# Designing a minibinder against a DUF2867 protein

A phenylalanine lies amid a hydrophobic stretch of helices on our target, a DUF2867 domain-containing protein from Pseudomonadota. A 69-residue helical minibinder starts out across that surface.

Target: MSLGQVQAAAVSLPDDSRLRNVFSTTDLVDAFALELPEGASCDAGVLARFVFERLPPWMLKLMRLRDALVGVFGLKTVKRLDDELARGQHPRIAVFKVYEESGREVVFGENDKHLDVRFSVLCGEDRTSRGGRRLVLATAVQCHNRLGRFYLACIAPFHRLIVRSCLASAARRGWPRAQPLESASAA

Starting binder: SLLERFRRSPLYERIRRAYEEAGGEEARELMRLMDEAYERLERKIPGDLSEEEVERFFVEFHARAFFFF

The two are predicted to dock like this:
Amino acid sequence: MSLGQVQAAAVSLPDDSRLRNVFSTTDLVDAFALELPEGASCDAGVLARFVFERLPPWMLKLMRLRDALVGVFGLKTVKRLDDELARGQHPRIAVFKVYEESGREVVFGENDKHLDVRFSVLCGEDRTSRGGRRLVLATAVQCHNRLGRFYLACIAPFHRLIVRSCLASAARRGWPRAQPLESASAA
Amino acid sequence: SLLERFRRSPLYERIRRAYEEAGGEEARELMRLMDEAYERLERKIPGDLSEEEVERFFVEFHARAFFFF
């Protein structure tokens, strides 16, 4: 698959991720990692915004279809989600509310009547590449009902493809560079 | 079945065309995954869902698929 030349590897959720504590039970948890090149930012908020706020063009086209469809059926559009976050003055990444943020990890997500989702972006040491840094994008889902669990089963392959494609797209564009204060902190 | 009618509906056809027009390897793979998911749903839909409920399910499926689920 030519698109997957720079591919995130599936990994276990890091033991120190705050994503482990967001739900009492989880119906899905997964994580994908990429090695960060020398000089790249390791600020979790910077990295998360780079991935989630700079989507590839084919994804943007399909997001427009999504909005047209959900507007007909009274579900939240991207614009309505964005307006709600602006009114509440919550920190956000794309249309998602930020629940927790540190220099190394940010947790953000959305709630819905069938399922809740939390994403985590974590930057830390890459144990397989001594001295290197890696980005881990993880996802946890808690379903509220049987229909939510069925939706999750159907969308899980979509989720995996989309996450890996967005990470690969970000890597091809080049990760943001570390700033002088950030580099001193990360060292 | 109601799912067979949905798959022939203008709504489903609009979805299929949008994926084809977006183009590229990612959109094609997502389309294959969508068709697979619809076939799984077609086998498992309770017989008491209305056509509107089936259409709503597919729209909600799309909405959730594009928010990194």

That phenylalanine is target F158. Swapped residues always belong to the binder, and each step is compared with the current lead, initially the starting design. Nothing here is measured: structures and binding effects are all computed.

## Step 1: A65→F/F69→D

A65 rests on target F158, while the terminal F69 grazes target L115. Does the binder attach better after these swaps?

Prediction: No, far less well. No reliable pose emerges. A bulky ring may crowd target F158, or aspartate may suit the greasy surroundings poorly.

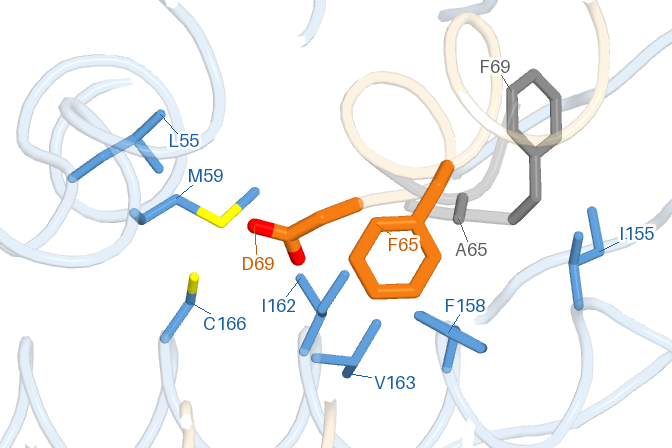
A65→F/F69→D laid onto the earlier pose near target F158 and I162, with old side chains gray, new ones orange and target residues blue. Only one of the repeated predictions is pictured each time, with dashes for its possible hydrogen bonds; the discussion ignores those that don't recur across predictions.

## Step 2: A18→M/A22→G

A18 touches target L65, and A22 meets target K61 and L62. What do these swaps do to the interaction?

Prediction: They loosen it greatly. The model cannot place the binder with confidence. Glycine may destabilize the second helix, though methionine could share the blame.

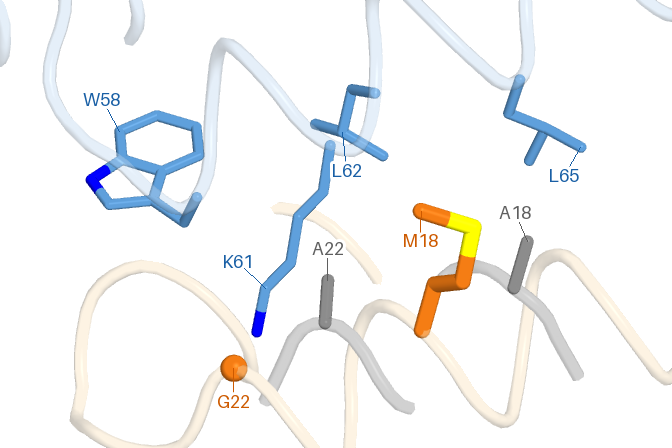
A18→M/A22→G beside target K61, L62 and L65.

## Step 3: L33→R/R64→N

L33 covers target P157 and F158. R64 forms a salt bridge with target D112 and leans on target Y151. Will this pair engage the target more strongly?

Prediction: No, much less strongly. The pose becomes uncertain. Putting charge on a nonpolar patch and removing the bridge are both plausible costs.

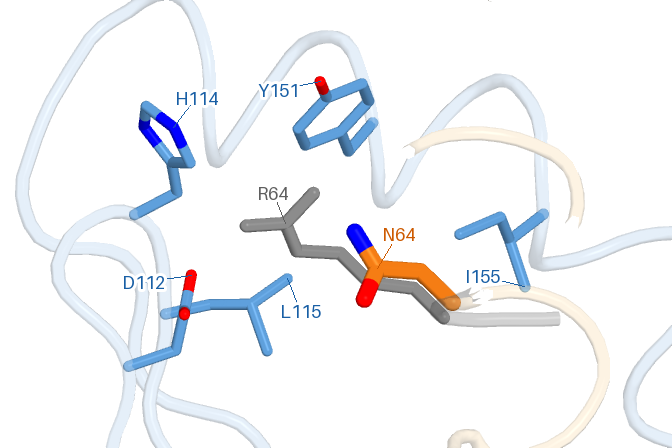
R64→N near target D112 and Y151.

## Step 4: A18→V/F68→Y

A18 contacts target L65, and F68 nestles among target F52, F119 and I162. Can we regard these swaps as beneficial?

Prediction: No, they are inconsequential. Valine keeps alanine's partner. Tyrosine shifts to target E110, D112, L115 and V117, hydrogen-bonding to D112, perhaps an even trade for the lost packing.

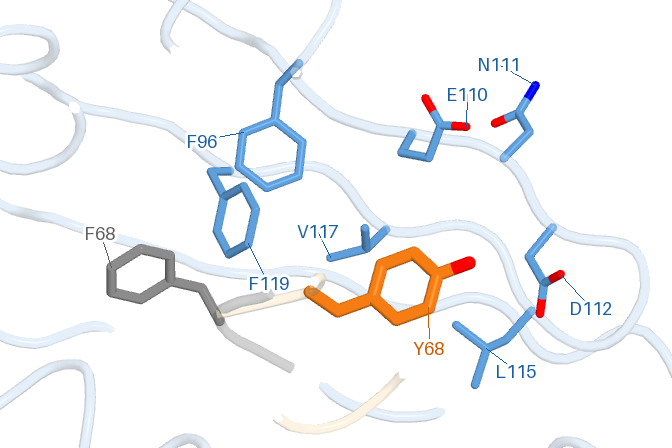
F68→Y among target E110, D112, L115 and V117.

## Step 5: L30→M/F61→Y

L30 lies against target W58, F158 and L161, and F61 against target C154, I155 and F158. Could these swaps cost some grip?

Prediction: Yes, the grip loosens. Both positions keep their partners, with methionine adding target I162 and tyrosine target Y151, so contacts do not explain the loss. Burying a hydroxyl or ordering a flexible methionine might.

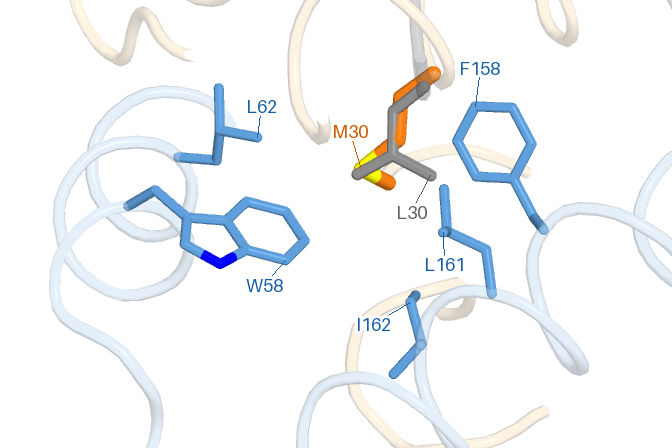
L30→M near target W58, F158, L161 and I162.

## Step 6: R14→I/F57→L

R14 brushes target L65 and A68, while F57 sits on target L147, F150 and Y151. Is this variant better, worse or a tie?

Prediction: A tie. Isoleucine only skims target L65, and leucine only target Y151. The ring's packing seems dispensable.

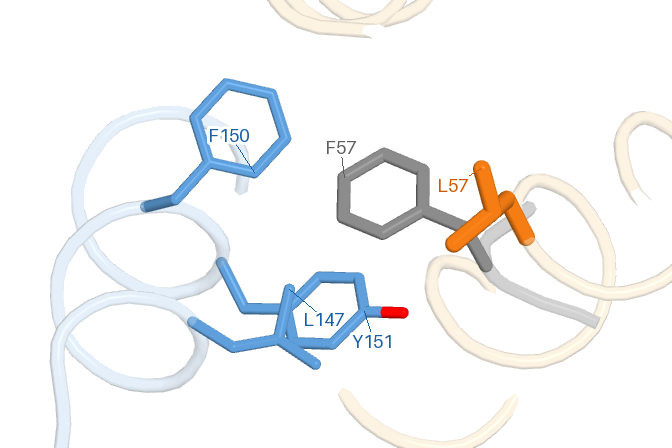
F57→L beside target L147, F150 and Y151.

## Step 7: L33→E/A63→L

L33 rests on target P157 and F158, and A63's backbone hydrogen-bonds to target R66. Does this pair attach better?

Prediction: No, far less well. There is no dependable pose. Position 33 again receives a charge, but leucine may also be too large where the backbone approaches the target closely.

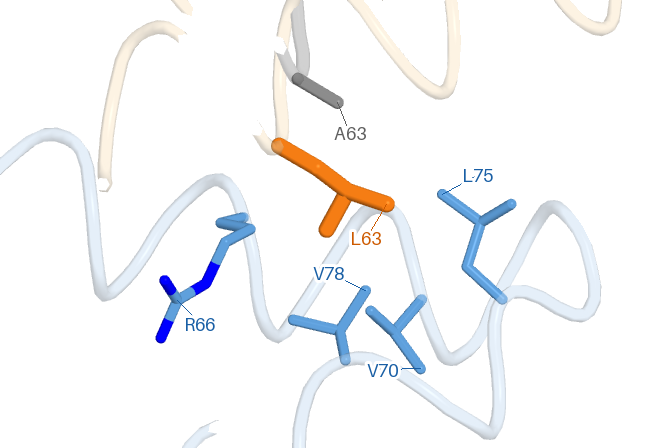
A63→L near target R66, V70, L75 and V78.

## Step 8: A18→I/F69→L

A18 sits against target L65, and F69 lightly touches target L115. What happens to the interaction?

Prediction: Nothing notable; it holds. Isoleucine retains target L65. Leucine settles on target V95 and F96, its backbone hydrogen-bonding to target R66, while binder F67 changes partners. The tail appears to have alternative hydrophobic resting places.

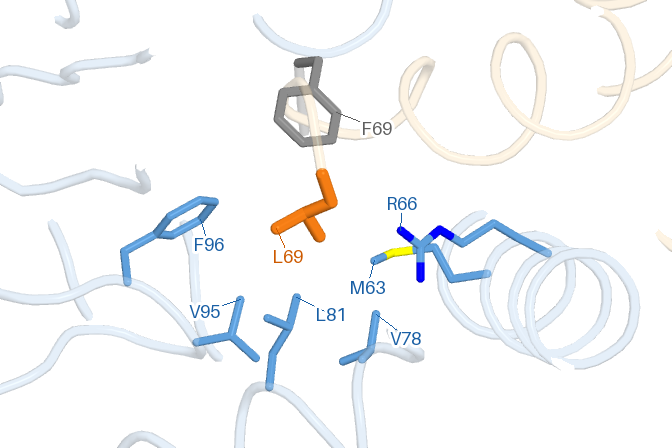
F69→L near target R66, V95 and F96, with the old binder laid onto the new pose.

## Step 9: E25→D/F61→L

E25 just reaches target L3, and F61 lies on target C154, I155 and F158. Will the binder engage more strongly?

Prediction: Yes, more strongly, and this becomes the current lead. Aspartate touches target M1. Leucine keeps target C154 and I155 but leaves F158. A smaller nonpolar side chain may fit more comfortably, consistent with step 5, although neither swap is tested alone.

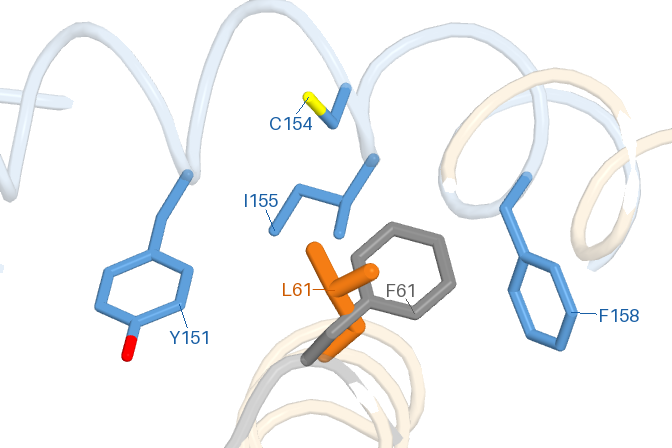
F61→L beside target C154, I155 and F158.

## Step 10: L11→I/F57→R

In the current lead, L11 grazes target L69 and F57 grazes target Y151. Are these swaps beneficial?

Prediction: Yes, greatly, and both are carried forward. Isoleucine packs against target L69 and F73, arginine finds no stable partner, and binder R40 gains a hydrogen bond to the backbone of target A153. Closer packing and replacing an underused ring with a solvent-friendly charge could each contribute.

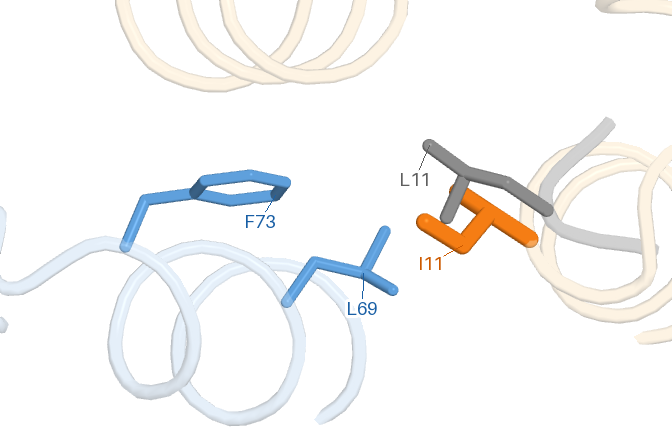
L11→I beside target L69 and F73.

## Step 11: I15→L/Y19→M

I15 meets target L65 and L69, while Y19 spans target L62 and F158. Could such mild swaps cost any grip?

Prediction: Yes, the grip loosens sharply. No convincing pose remains. Both replacements are hydrophobic, suggesting that shape matters at one or both positions.

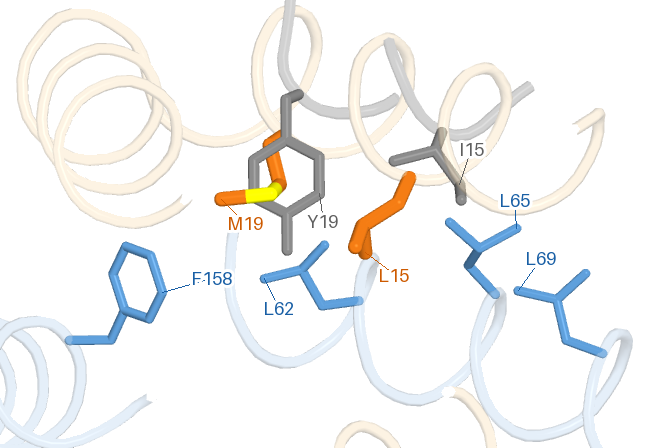
I15→L/Y19→M near target L62, L65, L69 and F158.

## Step 12: M34→S/F69→D

M34 touches target F158, and F69 now rests on target M63. Better, worse or a tie?

Prediction: Far worse. The placement is unreliable. Both swaps remove nonpolar surface. Aspartate 69 also features in step 1, whereas leucine is tolerated in step 8, which casts suspicion on the charge without isolating it.

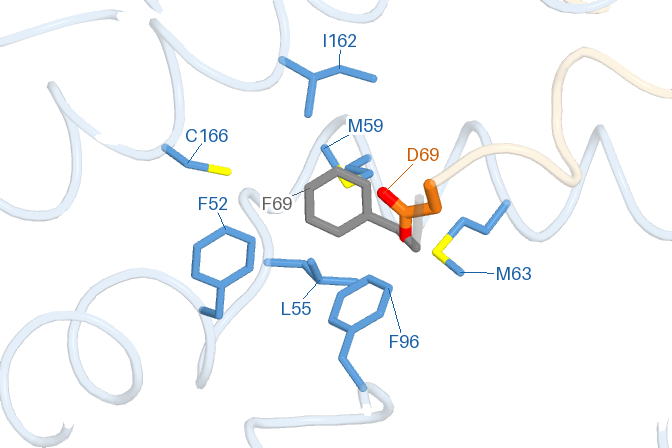
F69→D near target F52, M63 and F96.

## Step 13: L30→Y/L33→K

Both leucines contact target F158 and L161; L30 also reaches target W58 and I162, and L33 target P157. Does attachment improve?

Prediction: No, it is much weaker. No trustworthy pose is found. Every charge tried at position 33 accompanies a large loss, though here tyrosine could also overfill position 30.

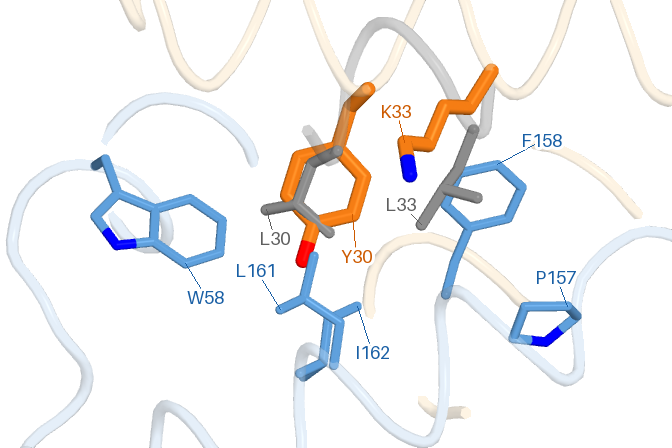
L30→Y/L33→K near target W58, P157, F158 and L161.

## Step 14: V59→I/R64→I

V59 contacts target L69, V70 and F73. R64 pairs with target D112 and lies along target H114 and Y151. What do the isoleucines do to the interaction?

Prediction: Little; it holds. I59 loses target V70, and I64 keeps target H114 and Y151 without the salt bridge. The bridge therefore looks optional, pointing step 3's loss toward arginine 33 or asparagine's poorer packing.

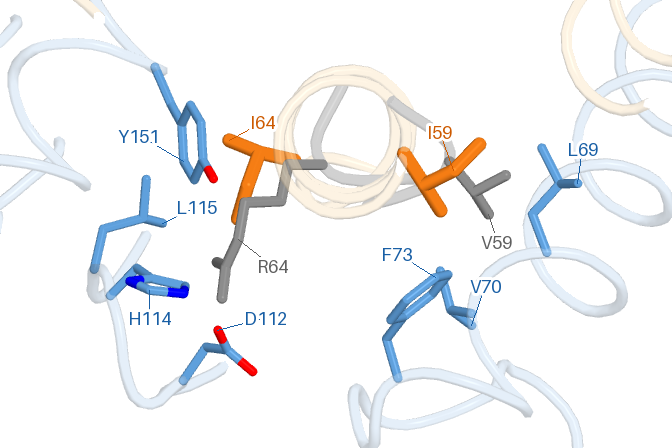
V59→I/R64→I near target L69, F73, D112 and Y151.

## Step 15: A22→L/A37→Y

A22 faces target L62, and A37 faces target C154. Will larger side chains engage more strongly?

Prediction: No, far less strongly. The model settles on no clear pose. Either alanine may occupy a gap too narrow for its replacement.

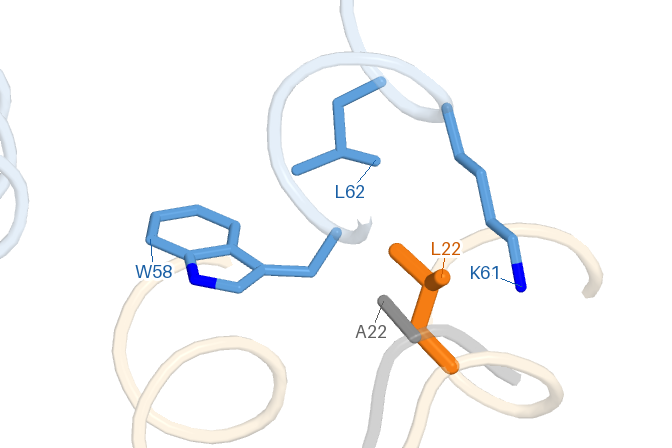
A22→L near target W58, K61 and L62.

## Step 16: D48→S/R56→I

D48, in a loop, has no lasting target contact, while R56 leans on target F73. Is this pair beneficial?

Prediction: Yes, and it becomes the current lead. Serine stays clear of the target, and isoleucine keeps target F73. Binder R57 picks up target L147, and binder F68 target T139. A nonpolar side chain may suit the aromatic ring better, but the loop swap could matter too.

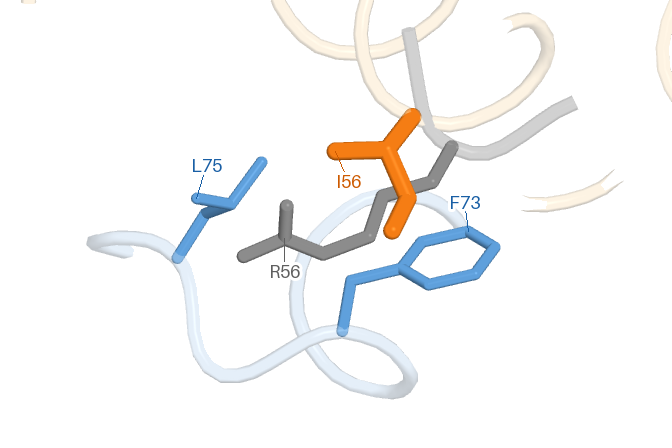
R56→I near target F73 and L75.

## What this target wants

The best design carries L11→I/E25→D/D48→S/R56→I/F57→R/F61→L. It is predicted to bind far better than the start, with a confidently modelled interface.

Final binder: SLLERFRRSPIYERIRRAYEEAGGDEARELMRLMDEAYERLERKIPGSLSEEEVEIRFVELHARAFFFF

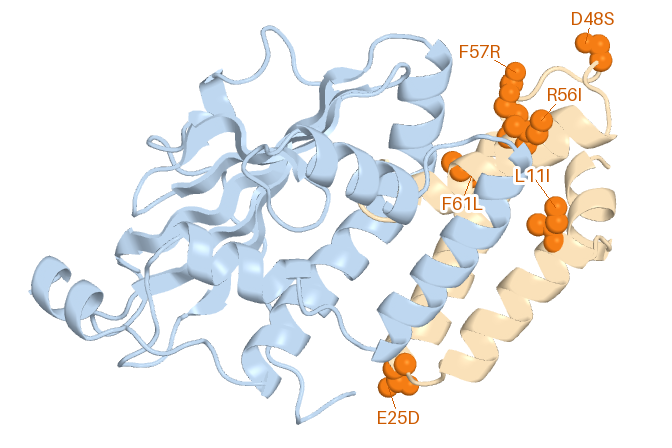
The final complex, target pale blue and binder pale orange, with side chains that differ from the start as orange spheres.

The predictions favor well-fitted hydrophobic side chains. Binder Y19, L30, L33, M34, A65 and F66 surround target F158; I11, I15, I56 and V59 cover the patch around target L69 and F73; and L61 meets target C154 and I155. The phenylalanine tail, positions 66 to 69, reaches toward the target's strands, tolerating tyrosine at 68 or leucine at 69. Binder E60 hydrogen-bonds to target Y151 and the backbone of A63 to target R66, while the R64 salt bridge appears replaceable and position 57 needs no ring.

They favor keeping alanine at 22, 37, 63 and 65, preserving the shapes of I15 and Y19, and avoiding charge at 33 and 69, tyrosine at 30 or 61, and serine at 34. Since every swap comes with a partner, these preferences remain inferences.